Designing a nanobody against a bacterial EndoU nuclease domain

Our target is an EndoU nuclease domain-containing protein from Paenibacillus yonginensis.

Here is the target sequence: MEAKILEGQRKAPKNELIGGHSPSINNANDNFAVEVLSTNADGTKNVVFTKQFPDGNISKLKKSTLFPDSWSDDQILKSITDVGNTPAISTRLRDGATWHRATINGVEIDVIKVGDDVTSGYPTGTINASRPSGF

Here is the starting nanobody, numbered sequentially along its chain: QVQLQESGGGSVQAGGSLRLSCVASGSGIIVKLMDWYRQAPGKQRELVAGITRGGIISYGDFVKGRFTISRDNAKNTVYLQMDSLKPEDTAVYYCAADVLTRSGRIDEYWGHGTQVTVSS

All the structures and binding effects we discuss are computed predictions, and none is an experimental finding.

We begin with K32I, in the binder's CDR1, where Lys32 rests against the target's Leu37. Assessed for binding, this candidate is predicted to bind less strongly than the start, which remains our working design. The model cannot place it reliably, but a greasy side chain is apparently no substitute for lysine, even beside a leucine.

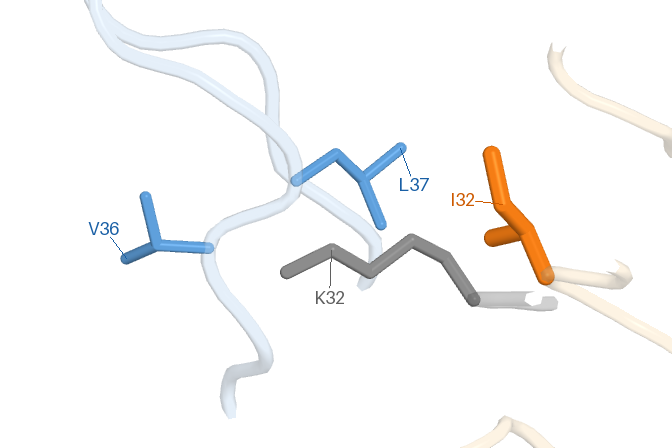
K32I is shown with the old side chain in gray, the new one in orange, and target residues Val36 and Leu37 in blue. Throughout, dashed lines are the polar contacts of just the one model drawn; only those that persist from model to model count as bonds in the text.

Next comes T101F, at a CDR3 threonine with no lasting target contact. The binder is now predicted to bind more readily, so we keep the change. Phe101 makes no lasting contact either, but the binder's Lys32 gains a hydrogen bond to the backbone of target Val36. The benefit may be indirect, through the way the loops settle.

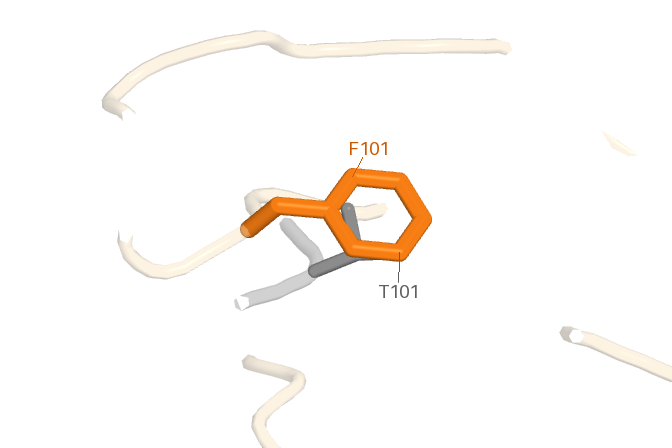
T101F is shown, with no target residue near enough to draw.

Now we combine L33N, G104N and I106L. Binder Leu33 grazes target Leu37, Val48, Leu61 and Lys63. In CDR3, Gly104 brushes target Ser38, and Ile106 lies against Leu37 and Ser38. Our model suggests that this combination greatly hinders recognition. No dependable pose emerges. Putting a polar asparagine at position 33, near hydrophobic residues, may be costly, but this candidate cannot separate the changes.

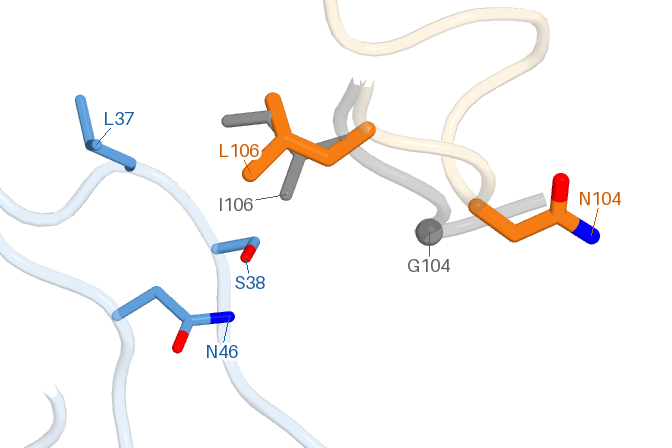
I106L and G104N are laid onto the earlier pose, beside target Leu37, Ser38 and Asn46.

S58F takes us to CDR2, where Ser58 sits against target Lys60 and Leu61 and hydrogen-bonds to the Leu61 backbone. With this change, the binder is expected to hold the target far less firmly. Its placement is uncertain. Phenylalanine is bulky and lacks serine's hydroxyl, and either could matter.

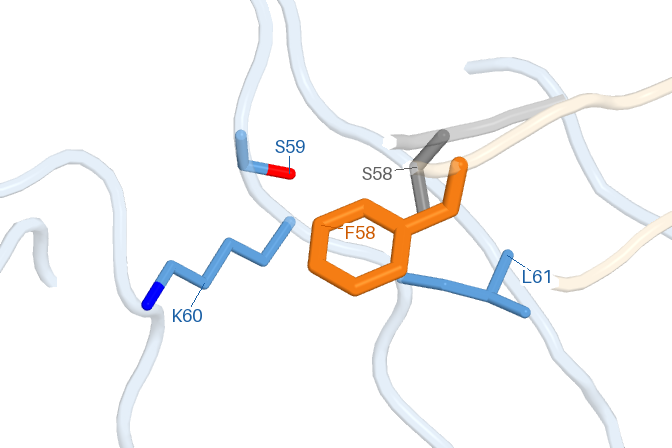
S58F is shown with target Ser59, Lys60 and Leu61.

S58Y replaces that same hydrogen-bonding serine with tyrosine. Relative to the working design, it probably binds far worse. Tyr58 touches target Leu61, but the hydrogen bond and the Lys60 contact are gone, and binder Ile56 loses Leu61. A hydroxyl at the end of a large ring seems unable to do serine's job.

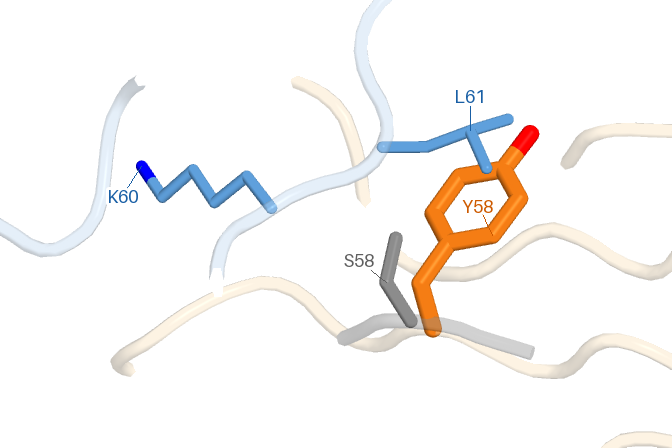
S58Y is shown with target Lys60 and Leu61.

Consider L33F, G50R and Y59R together. The old residues make only glancing contacts: Leu33 with target Leu37, Val48, Leu61 and Lys63, Gly50 with Leu61, and Tyr59 with Lys60. The prediction marks this set as strongly affinity-reducing. There is no trustworthy pose to inspect, though crowding and added positive charge near the target's lysines are plausible causes.

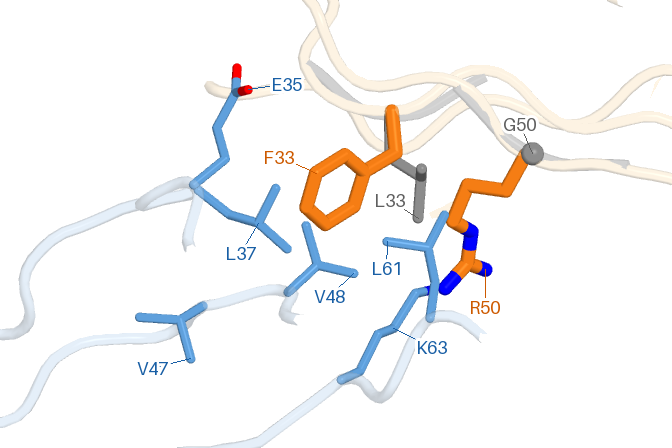
L33F and G50R are laid onto the earlier pose, near target Leu37, Val48, Leu61 and Lys63.

K32G removes the binder side chain that lies on target Leu37 and bonds to the Val36 backbone. When we assess binding, the candidate is predicted to bind far less strongly than the working design. Glycine hardly reaches Leu37, and the hydrogen bond disappears. Binder Ile106 also loses target Ser38. New contacts from binder Thr52 to Val48 and Ile56 to Glu35 apparently cannot compensate.

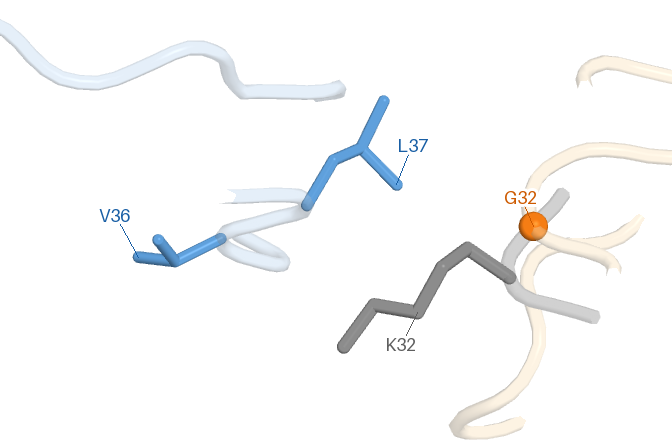
K32G is shown with target Val36 and Leu37.

Now take I106L alone, at the CDR3 position resting on target Leu37 and Ser38. The modelled binder now binds more readily, and this change joins T101F in the working design. Leucine touches the same two residues, so its different branching may simply fit better. This also suggests that the earlier triple suffered from L33N, G104N or the combination.

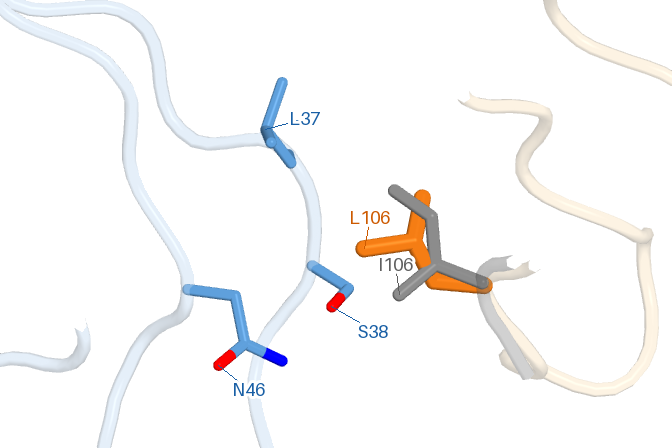
I106L is shown with target Leu37, Ser38 and Asn46.

The next candidate carries V31P, I56L and R105T. Binder Val31 and Arg105 have no persistent target contact, while Ile56, in CDR2, lies against target Ala33, Val34 and Leu61. Our model suggests that the set enhances recognition, so all three go forward. Leu56 keeps Ala33 and Val34 but gives up Leu61, while binder Thr52 picks up both Leu61 and Val48. Pro31 and Thr105 still make no regular contact. CDR2 may be seated better, although no single change can take the credit.

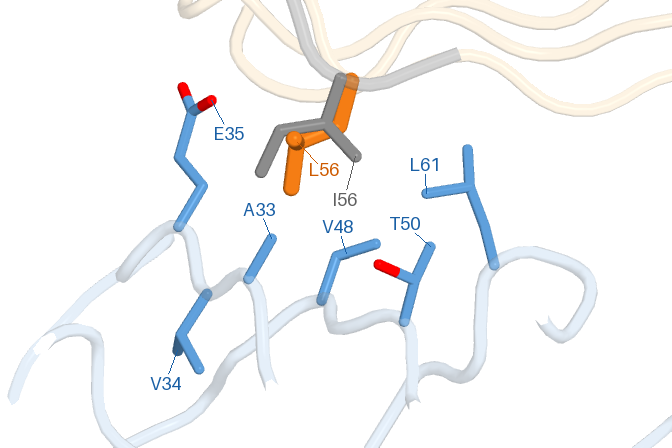
I56L is shown with target Ala33, Val34, Glu35, Val48, Thr50 and Leu61.

We turn to I57T, S58T and L100I. Binder Ile57 skims target Leu61, Ser58 touches Lys60 and bonds to the Leu61 backbone, and Leu100 skims Leu37 and Ser38. With these changes, the binder is predicted to hold the target much less firmly. Yet all three positions keep their contacts, hydrogen bond included. Binder Leu106 loses a contact it has by now made with target Asn46, but that hardly explains so large a drop.

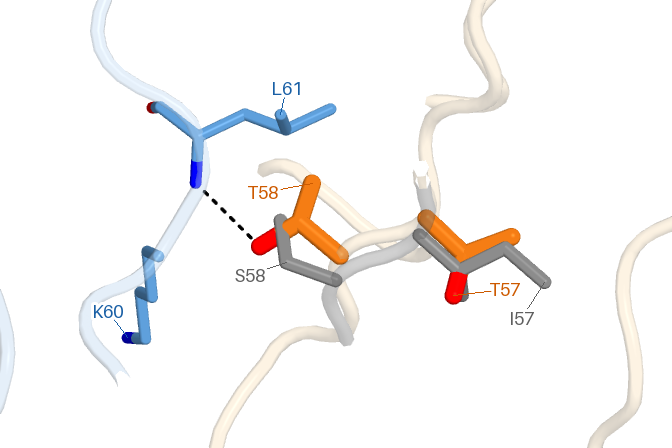
S58T and I57T are shown with target Lys60 and Leu61.

What about G54K, L100D and L106I? Binder Gly54 hydrogen-bonds through its backbone to target Glu35, Leu100 brushes Leu37 and Ser38, and Leu106 covers those two and Asn46. Relative to the working design, this candidate probably binds far worse. The pose shifts. Lys54 keeps the backbone bond and leans on Glu35, but Asp100 has no stable contact and Ile106 only grazes target Lys63. The binder loses the Lys32 bond to Val36, the Leu56 contact with Val34, and the salt bridge from its framework Asp61 to Lys60. Those losses seem to outweigh new contacts from binder Leu56 to Phe49 and from Phe101 to Leu37 and Asn46.

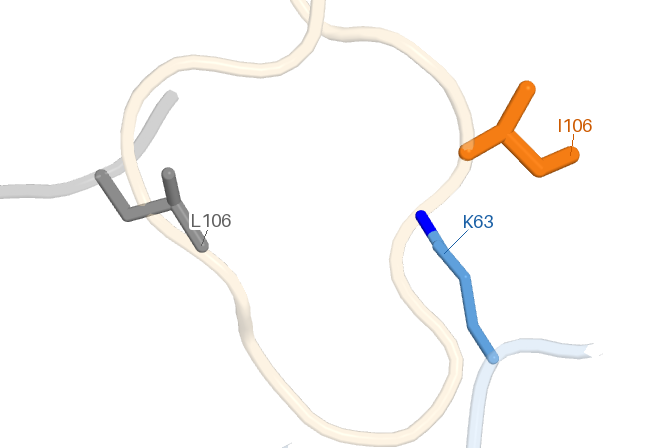
L106I is shown near target Lys63, with the old binder laid onto the new pose.

G54N changes only the glycine whose backbone bonds to target Glu35. The computed verdict is roughly affinity-neutral, and we keep glycine. Asparagine preserves the bond and adds some contact with Glu35, presumably tolerated because the bond needs only the main chain.

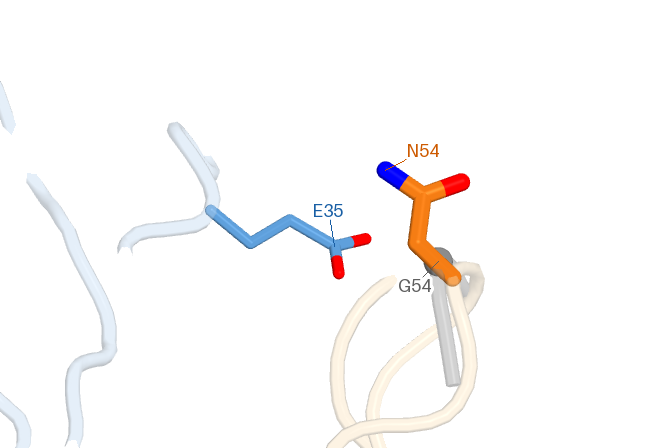
G54N is shown with target Glu35.

Y59F removes the hydroxyl from the CDR2 tyrosine that just reaches target Lys60. On assessment, this candidate is predicted to bind about as strongly as the working design, which stays as it is. Phenylalanine makes the same light contact, so the hydroxyl appears dispensable.

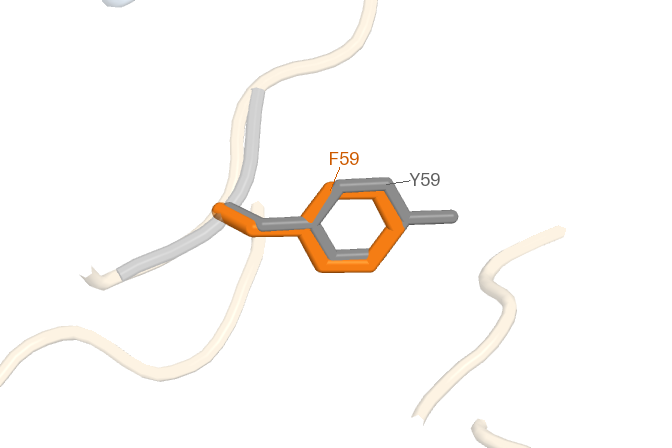
Y59F is shown, with no target residue within drawing range.

K32V, L56V and D98Q involve all three loops. Binder Lys32 engages target Val36 and Leu37, Leu56 rests on Ala33 and Val34, and Asp98 forms a salt bridge with Lys63. The binder is now expected to bind far less readily. It adopts a different pose, with Val32 on target Ile58, Val56 on target Gln52 and Gly56, and Gln98 without a consistent partner. Removing several anchors together probably undoes the original arrangement.

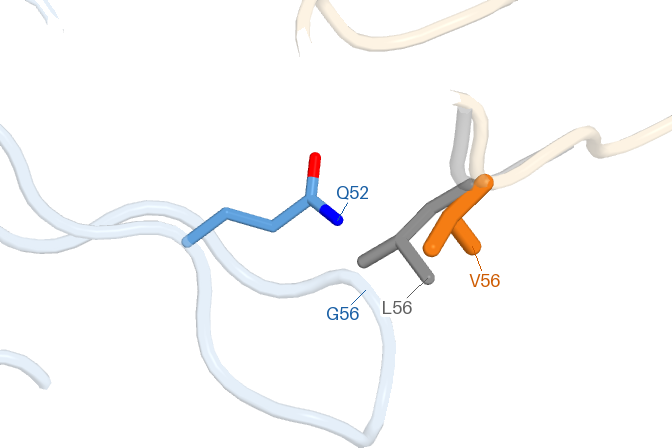
L56V is shown near target Gln52 and Gly56, with the old binder laid onto the new pose.

Y59R returns to the binder tyrosine at the edge of target Lys60. Our model suggests that this change hinders recognition. Arginine still only brushes Lys60. Since phenylalanine is tolerated, the cost may come from losing the ring or from bringing two positive charges together.

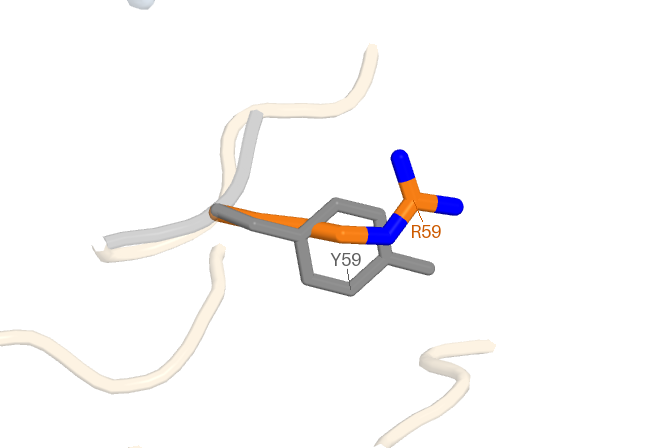
Y59R is shown, with no target residue close enough to include.

Now consider G50W, L106P and E108T. Binder Gly50 grazes target Leu61, and Leu106 lies on Leu37, Ser38 and Asn46. Binder Glu108, salt-bridged to Lys63 at the start, now touches it only lightly. With these changes, the modelled binder holds the target far less firmly. It finds no convincing pose. Tryptophan may crowd the interface and proline may distort CDR3, but we cannot apportion the loss.

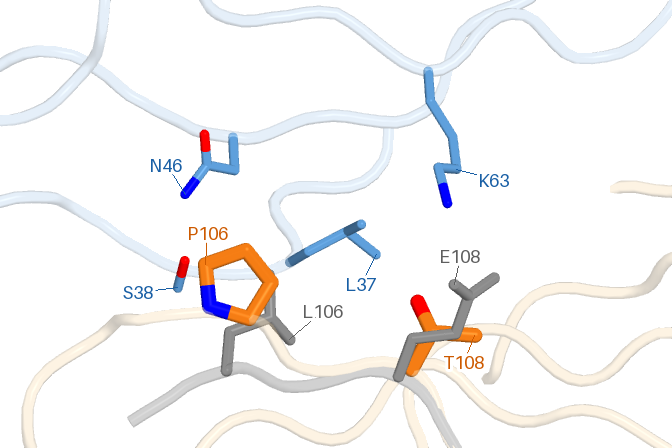
L106P and E108T are laid onto the earlier pose, beside target Leu37, Ser38, Asn46 and Lys63.

R53H, S58Y and Y59K all fall in CDR2. Arg53 bonds through its backbone to target Glu35, Ser58 engages Lys60 and Leu61, and Tyr59 skims Lys60. Relative to the working design, this candidate probably binds much worse. His53 scarcely meets Glu35, Tyr58 touches Leu61 without the hydrogen bond, and Lys59 has no lasting contact. Binder Thr52 loses Val48 and Leu61, Leu33 trades Lys63 for Leu37 and Val48, and Lys32 gains a salt bridge with Glu35. S58Y is a likely contributor, given its effect alone.

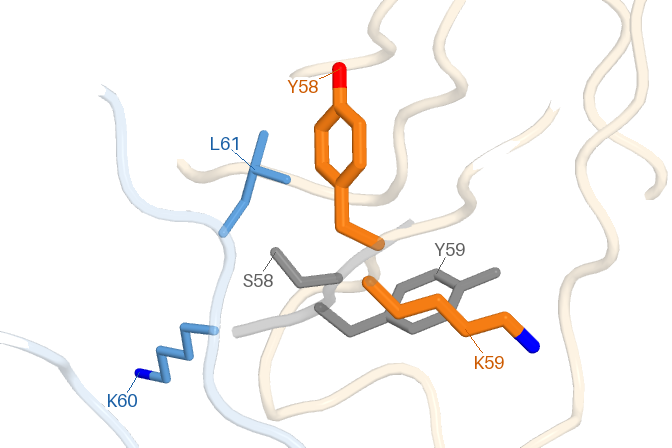
S58Y and Y59K are shown with target Lys60 and Leu61.

Our best design therefore carries V31P, I56L, T101F, R105T and I106L. It is predicted to bind far better than the start, with a confidently modelled interface.

Here is its sequence: QVQLQESGGGSVQAGGSLRLSCVASGSGIIPKLMDWYRQAPGKQRELVAGITRGGLISYGDFVKGRFTISRDNAKNTVYLQMDSLKPEDTAVYYCAADVLFRSGTLDEYWGHGTQVTVSS

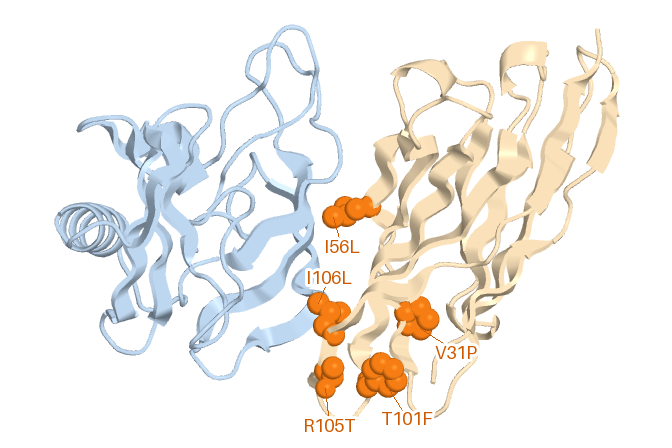
The whole final complex shows the target in pale blue and the binder in pale orange, with side chains that differ from the start as orange spheres.

So what does this target want? The predictions favor a binder that pairs polar anchors with moderately sized hydrophobic side chains. On the target's strands, they favor Lys32 reaching the Val36 backbone, and Thr52 and the backbone of positions 53 and 54 bonding to Glu35. They favor a small serine at binder position 58 for the Leu61 backbone, with the acidic Asp61 and Asp98 facing target Lys60 and Lys63.

For packing, they favor leucine at binder position 106, over Leu37, Ser38 and Asn46, and an aliphatic residue at 56, over Ala33 and Val34. Phenylalanine at 101 seems to help indirectly, and either tyrosine or phenylalanine serves at 59. They argue against replacing Lys32, putting a ring at 58 or putting a positive charge at 59. More tentatively, since it appears only in combinations, they also disfavor bulk at position 50.